Engineer: The target is an Apea-like HEPN domain-containing protein from Ruegeria.

Target sequence: MDELFPDRGTAIEGLLPKEFTYLLGLYLQTCAHIELLTSALVVFLGGLRLENENWFDAYCQVRKLTTKELNKELKKSSELAKEFGFSEDLYALSDWIERFVQNRHMAAHGAFFGTSQGFLRVDYVTNIGSRSNPKFRRQTSAVTRELVDEALKDADRIYLIVLGMIGLIRKDLPISVHHAILPIVKNPNEQA

Starting minibinder: MKKLTIKTKETKEEMIEKVEKFFKEKGVKSKNDEFVFIIAYEQVQGWHYLKETKGIKEDLELTL

Here is the predicted structure of the unmutated complex.
Amino acid sequence: MDELFPDRGTAIEGLLPKEFTYLLGLYLQTCAHIELLTSALVVFLGGLRLENENWFDAYCQVRKLTTKELNKELKKSSELAKEFGFSEDLYALSDWIERFVQNRHMAAHGAFFGTSQGFLRVDYVTNIGSRSNPKFRRQTSAVTRELVDEALKDADRIYLIVLGMIGLIRKDLPISVHHAILPIVKNPNEQA
Amino acid sequence: MKKLTIKTKETKEEMIEKVEKFFKEKGVKSKNDEFVFIIAYEQVQGWHYLKETKGIKEDLELTL
């Protein structure tokens, strides 16, 4: 009833539902915070703490990594996580993050279009070859509300899991919170 | 190292105010100090969300 000005402001507002644009913003911001926290997690697992004058430089070196390289560092750090009791959870999380990266990349680089049928379509091009021998893949697919909700739920769970792992290392969160968070990782990788 | 206790009965606004007051008193003099604030802020926000959604009764204690 009260979408009085659905096409005012910018042309892009006329192409996309407002709710989708809001959810996309939430998703992209959650992903940004996941990257921040996973980078910090790698530094903490390496033994550095925030009082160490070298902490920020170490953090910056991790932040320079591509998502693929960061995920490799997380897998390597899983051995160091044995001290804190979440080594297997961290390794499983790194596999989950690896699958999650595609949704983030699509959210950031895909062009989304509203349709009259109540869902969006996305146009998204990736290089599935190498930089010296590229092979481009173009994807066009429906983006349903269910897919958006699932992607948001997955990002939110990853965010909370990483935050909980940092809390375990730092002893900042109550132990009951840590136990409630960490079993969540088993679901994505565990054979039921 | 100093510790900051956040009580379960405190509102989100009270929690954030305690973190900000702590860092104003400590001073933010280095890039490490800035990141300590970011981590504290993330931890307080995450804990508040979990307290509200999971019924956590335990206080939060941050080492800063």

All structures and outcomes here are computed predictions that would need confirming by experiment. What does N32R/I38M do to the binder?

Analyst: It ranks about the same, so the start remains the running best. In binder helix 2, Asn32 hydrogen-bonds to the backbone of target Leu50, Asn52 and Phe56. Arginine keeps only the Leu50 bond but also packs against that residue, which may compensate. Met38 rests on target Leu36 as isoleucine does.

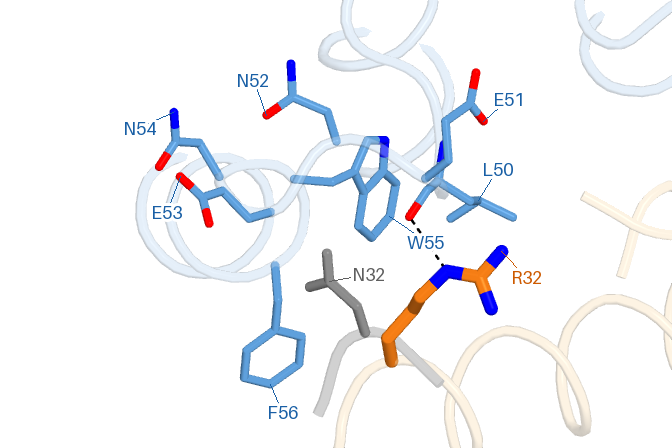
N32R near target Leu50, Asn52 and Phe56, with the old side chain gray, the new one orange and target residues blue. Here and below, any dashes link polar atoms that lie close in one sampled model; some don't hold up in repeat predictions, and the text doesn't count them.

Engineer: What about I38W/I56K?

Analyst: It ranks worse. In the running best, these isoleucines lie against target Leu36 and Val177, respectively. Extra bulk or a charge may suit those nonpolar spots poorly, but the variant has no reliable placement to inspect.

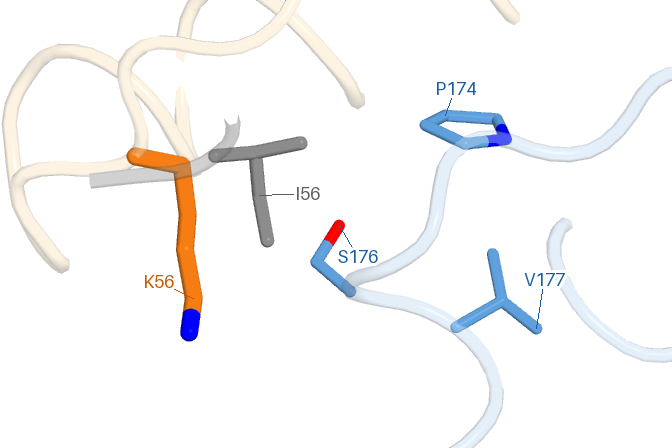
I56K near target Pro174, Ser176 and Val177.

Engineer: And K31F/I39V?

Analyst: That pair is inferior by the score. It replaces binder Lys31, which leans on target Phe56, and Ile39, which meets target Arg170. The docking is too uncertain to show which mutation is responsible.

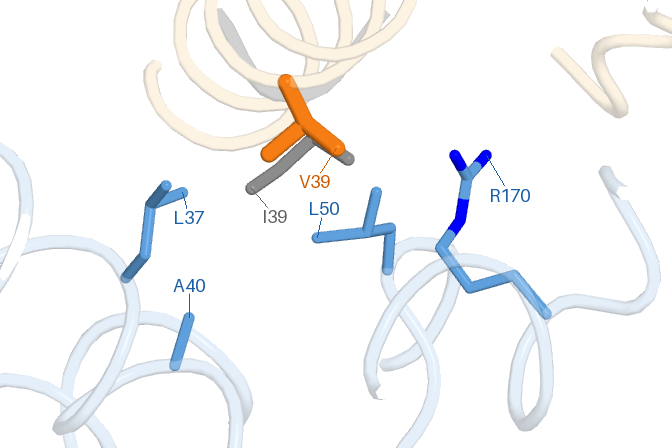
I39V among target Leu37, Ala40, Leu50 and Arg170.

Engineer: How does E61N/T63N fare?

Analyst: The modelled interface improves, making this the running best. In binder strand 2, Glu61 only grazes the target, whereas Asn61 pairs backbone to backbone with target Asp172. Asn63 keeps threonine's backbone bonds to target Arg170 and Asp172, and its side chain adds bonds to Asp172 and the backbone of Arg170 and Lys171. The longer amide probably reaches this polar loop more easily, though either mutation could carry the gain.

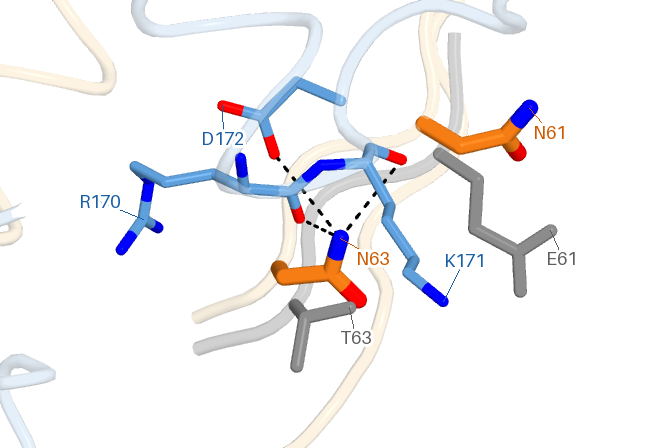
E61N/T63N beside target Arg170, Lys171 and Asp172.

Engineer: What happens with K31F/L62P?

Analyst: It ranks far worse, with no dependable bound structure. Binder Leu62 normally sits against target Asp172. Proline lacks an amide hydrogen and could distort the strand, but K31F, shared with an earlier losing variant, may also contribute.

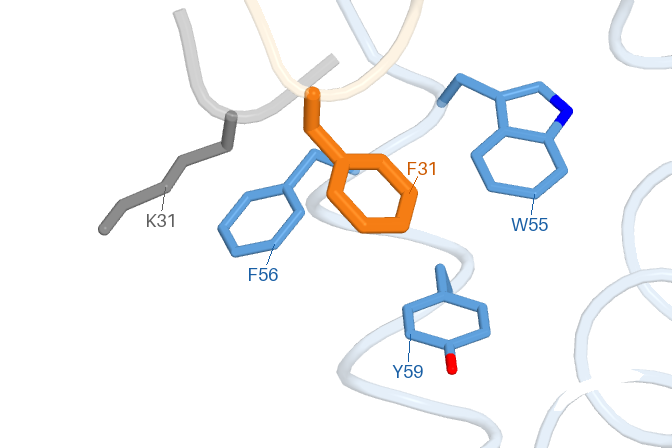
K31F near target Trp55, Phe56 and Tyr59.

Engineer: And F35G/L62V?

Analyst: The pair is predicted to diminish binding. Binder Phe35 fills a hydrophobic patch of target Leu36, Ala40, Leu50, Trp55 and Tyr59, which glycine leaves almost empty. Val62 also scarcely reaches target Asp172. Lost packing at either site could explain the decline.

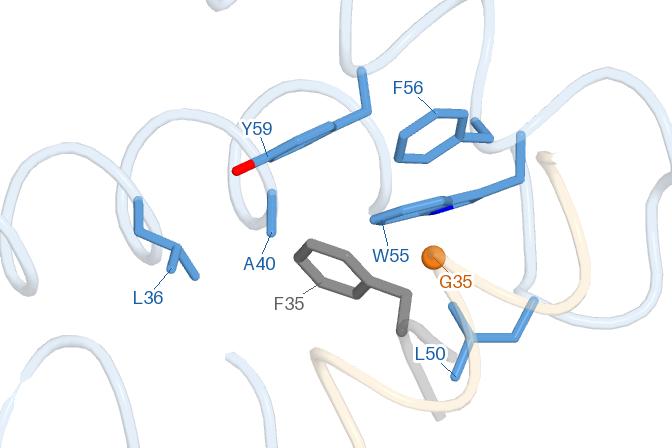
F35G among target Leu36, Ala40, Leu50, Trp55 and Tyr59.

Engineer: What does E58R do alone?

Analyst: The modelled interface deteriorates. In this binder loop, arginine preserves glutamate's hydrogen bond to target Ser176 but gives up the packing against Pro174. That loss, or the reversed charge, may be the cause.

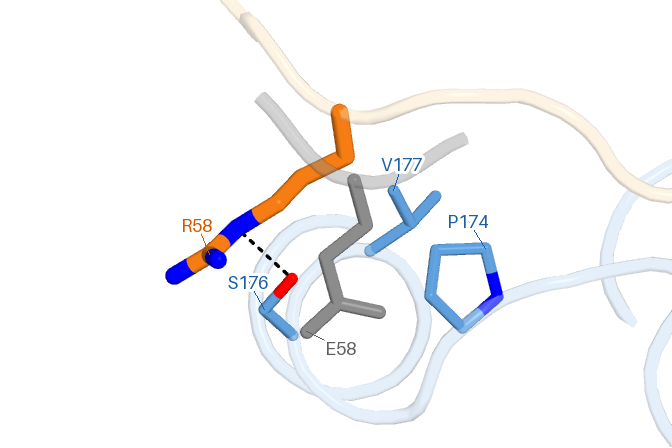
E58R beside target Pro174, Ser176 and Val177.

Engineer: How about V36L?

Analyst: It is superior by the score and becomes the running best. Both side chains touch target Leu50 from helix 2, while binder Asn32 gains packing on that residue and Phe35 loses it. These shifts explain little, though leucine's longer reach and greater helix preference may help.

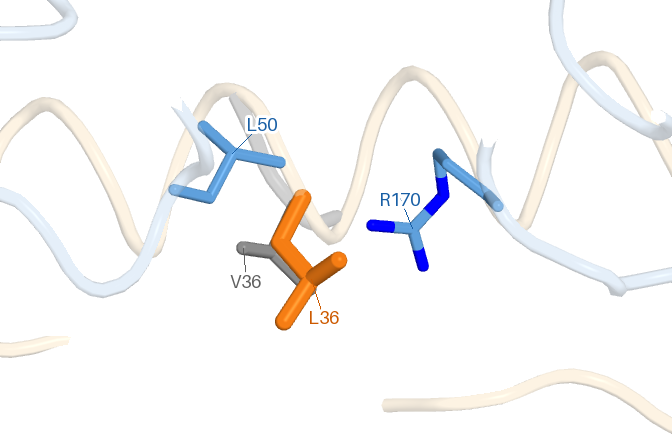
V36L near target Leu50 and Arg170.

Engineer: And I39L/E58V?

Analyst: This ranks better, and both mutations carry forward. Binder Leu39 retains isoleucine's contacts with target Phe44 and Arg170 and also reaches Ile166. Val58 surrenders the hydrogen bond to target Ser176 but stays against Pro174 and Val177. Both sites seem to suit nonpolar packing, though their contributions cannot be separated.

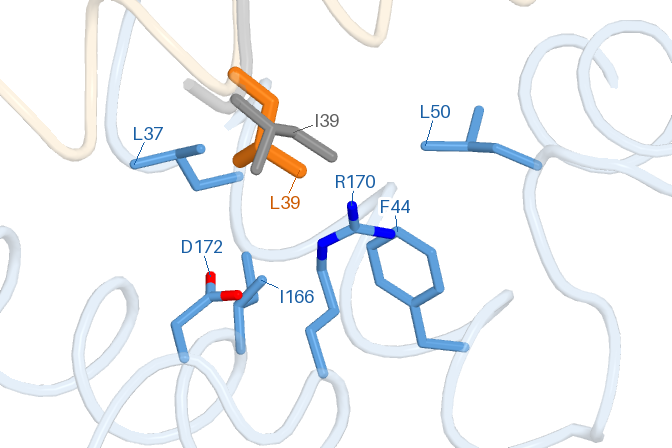
I39L among target Phe44, Ile166 and Arg170.

Engineer: What comes of L62A?

Analyst: Predicted binding diminishes. Binder Leu62 lies against target Asp172, which alanine hardly reaches, and binder Gln43 loses its bond to the backbone of target Leu163. Leucine's bulk appears useful even beside a charged residue.

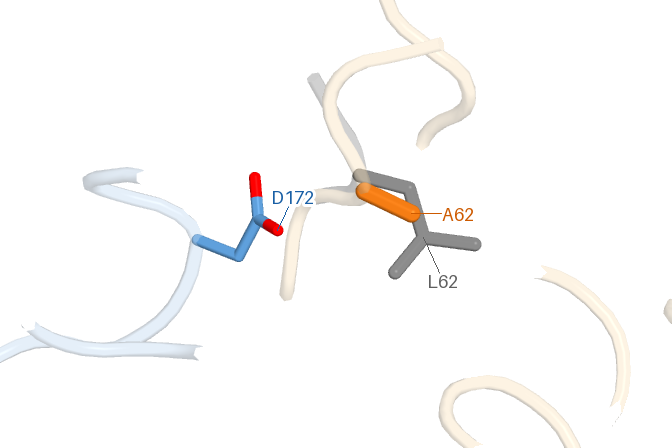
L62A beside target Asp172.

Engineer: How does E42V/N63S compare?

Analyst: It is far inferior by the score. Binder Glu42 hydrogen-bonds to target His33 and Tyr159, while valine offers only packing, against Tyr159 and Leu163. Ser63 stays bonded to the target loop but loses the Lys171 backbone. Removing the carboxylate is a plausible main cause, though it is not isolated.

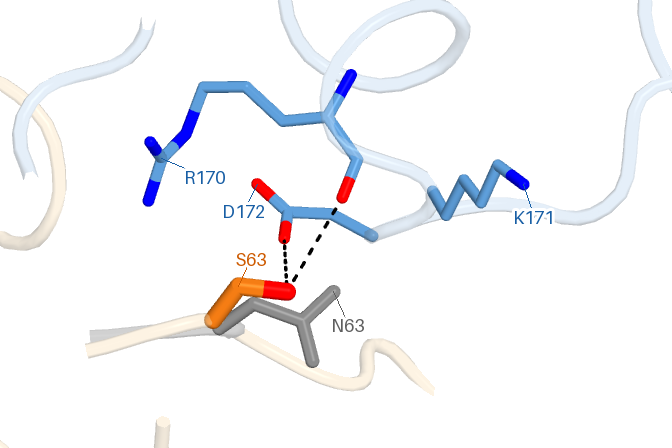
N63S beside target Arg170, Lys171 and Asp172.

Engineer: And L62H/N63Y?

Analyst: The modelled interface deteriorates sharply. Binder His62 merely brushes target Asp172. Tyr63 keeps a backbone bond to target Arg170 but none of asparagine's other bonds. These rings probably fit poorly along the target loop.

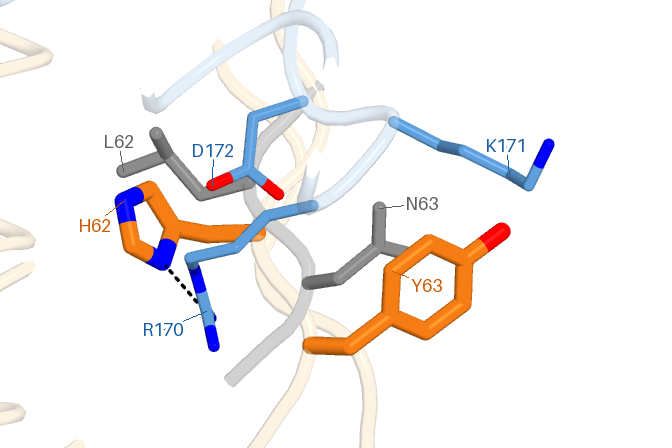
L62H/N63Y beside target Arg170, Lys171 and Asp172.

Engineer: What about Q43I/D59K?

Analyst: It ranks far worse and cannot be placed reliably. Binder Gln43 packs against target Leu163 and bonds to its backbone, whereas Asp59 only skims target Leu173. Isoleucine's side chain cannot form that bond, which makes Q43I a suspect without clearing the charge reversal.

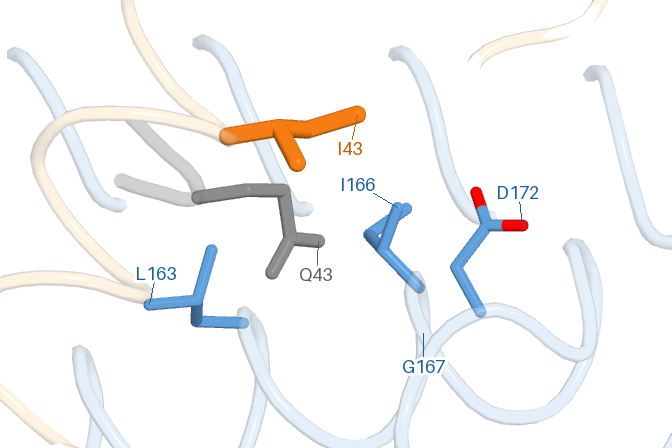
Q43I near target Leu163, Ile166 and Gly167.

Engineer: What does N32R/E42I give?

Analyst: It is predicted to diminish binding greatly, and its contacts are uncertain. N32R is tolerated alongside I38M in the starting design, so suspicion falls on E42I, which again removes the carboxylate serving target His33 and Tyr159.

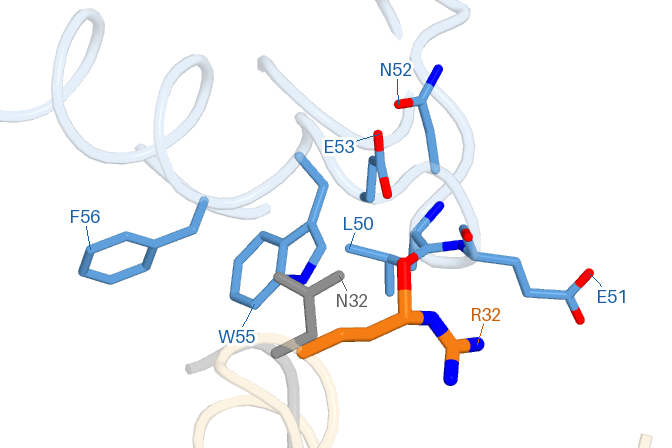
N32R near target Leu50, Asn52 and Phe56.

Engineer: And N32I/F35L?

Analyst: This variant is much inferior by the score. Binder Ile32 touches target Leu50 and Trp55 but loses asparagine's bonds to the target backbone. Leu35 holds target Trp55 and Tyr59 while releasing Leu36, Ala40 and Leu50. Binder Leu39 also loses target Ile166 and Arg170, suggesting that the helix sits less snugly.

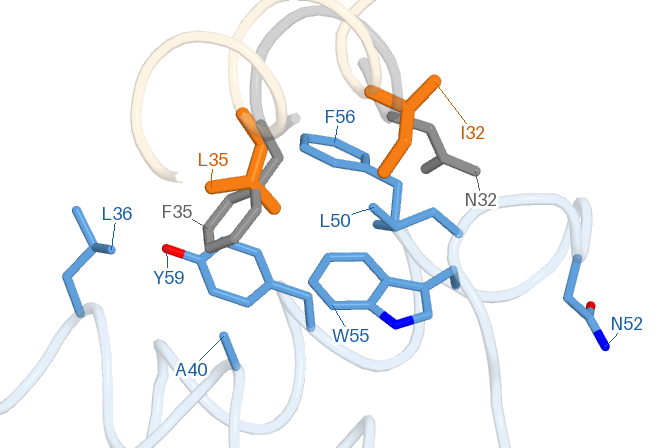
N32I/F35L among target Leu36, Leu50, Asn52, Trp55 and Tyr59.

Engineer: How does K31Y/L64Q do?

Analyst: It ranks far worse. Binder Tyr31 still meets target Phe56, and position 64 loses only a faint contact with target Arg170. However, the binder shifts, costing Glu42 its packing on target Leu37 and Tyr159, and Leu60 its contact with target Leu173. The local contacts do not explain why it moves.

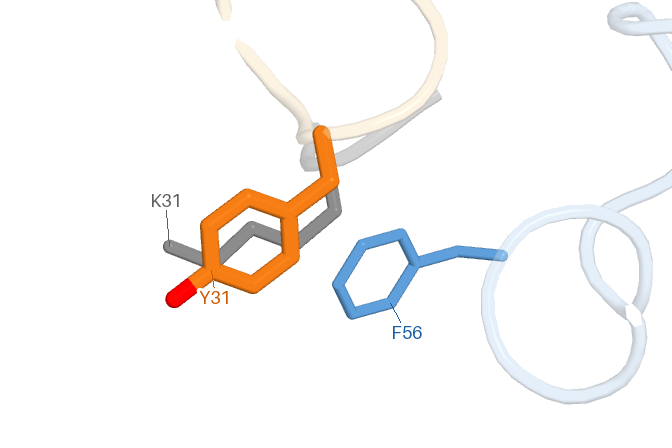
K31Y beside target Phe56.

Engineer: What about V58I/N61E?

Analyst: The pair is predicted to boost binding and becomes the running best. Binder Ile58 keeps target Pro174 but loses Val177. At position 61, the backbone pairing moves from target Asp172 to Leu173, against which glutamate also packs. The same glutamate makes little contact in the starting design, so its fit probably depends on the surrounding mutations, and neither change earns sole credit.

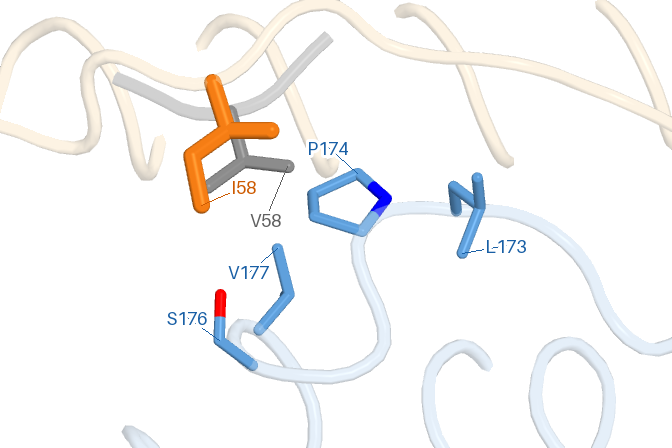
V58I near target Leu173, Pro174, Ser176 and Val177.

Engineer: Which design is best overall?

Analyst: That last variant, which ranks far better than the start and has a confidently predicted interface. It carries V36L/I39L/E58I/T63N, with position 61 back to glutamate.

Final sequence: MKKLTIKTKETKEEMIEKVEKFFKEKGVKSKNDEFLFILAYEQVQGWHYLKETKGIKIDLELNL

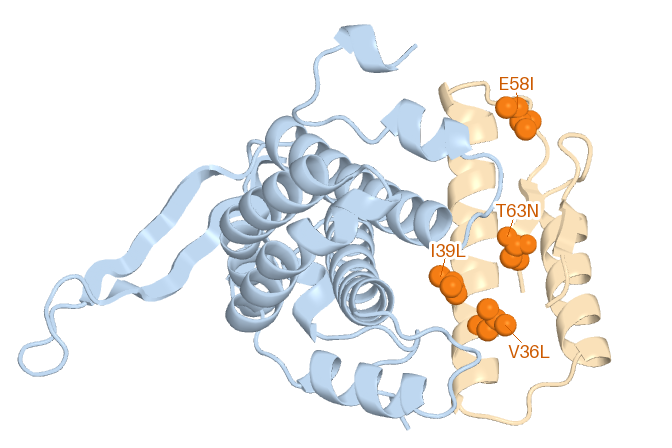
The final complex, with the target pale blue, the binder pale orange and side chains that differ from the start as orange spheres.

Engineer: What does this target want from a binder?

Analyst: The predictions favor a helix that combines hydrophobic packing with specific hydrogen bonds. That means aromatic Phe35 against target Trp55 and Tyr59, leucine at 36 against target Leu50, and leucine at 39 against target Phe44 and Ile166. Binder Glu42 supplies a carboxylate for target His33 and Tyr159, while the amides of Asn32 and Gln43 engage the target backbone.

Along the target stretch from Arg170 to Pro174, they favor a branched nonpolar binder residue at 58, backbone pairing at 61, leucine at 62 and asparagine at 63.

They disfavor alanine at 62 and arginine at 58. With less certainty, because the mutations come in pairs, they also argue against nonpolar residues at 32, 42 or 43, smaller ones at 35, aromatics at 31 or 63, and proline in the strand.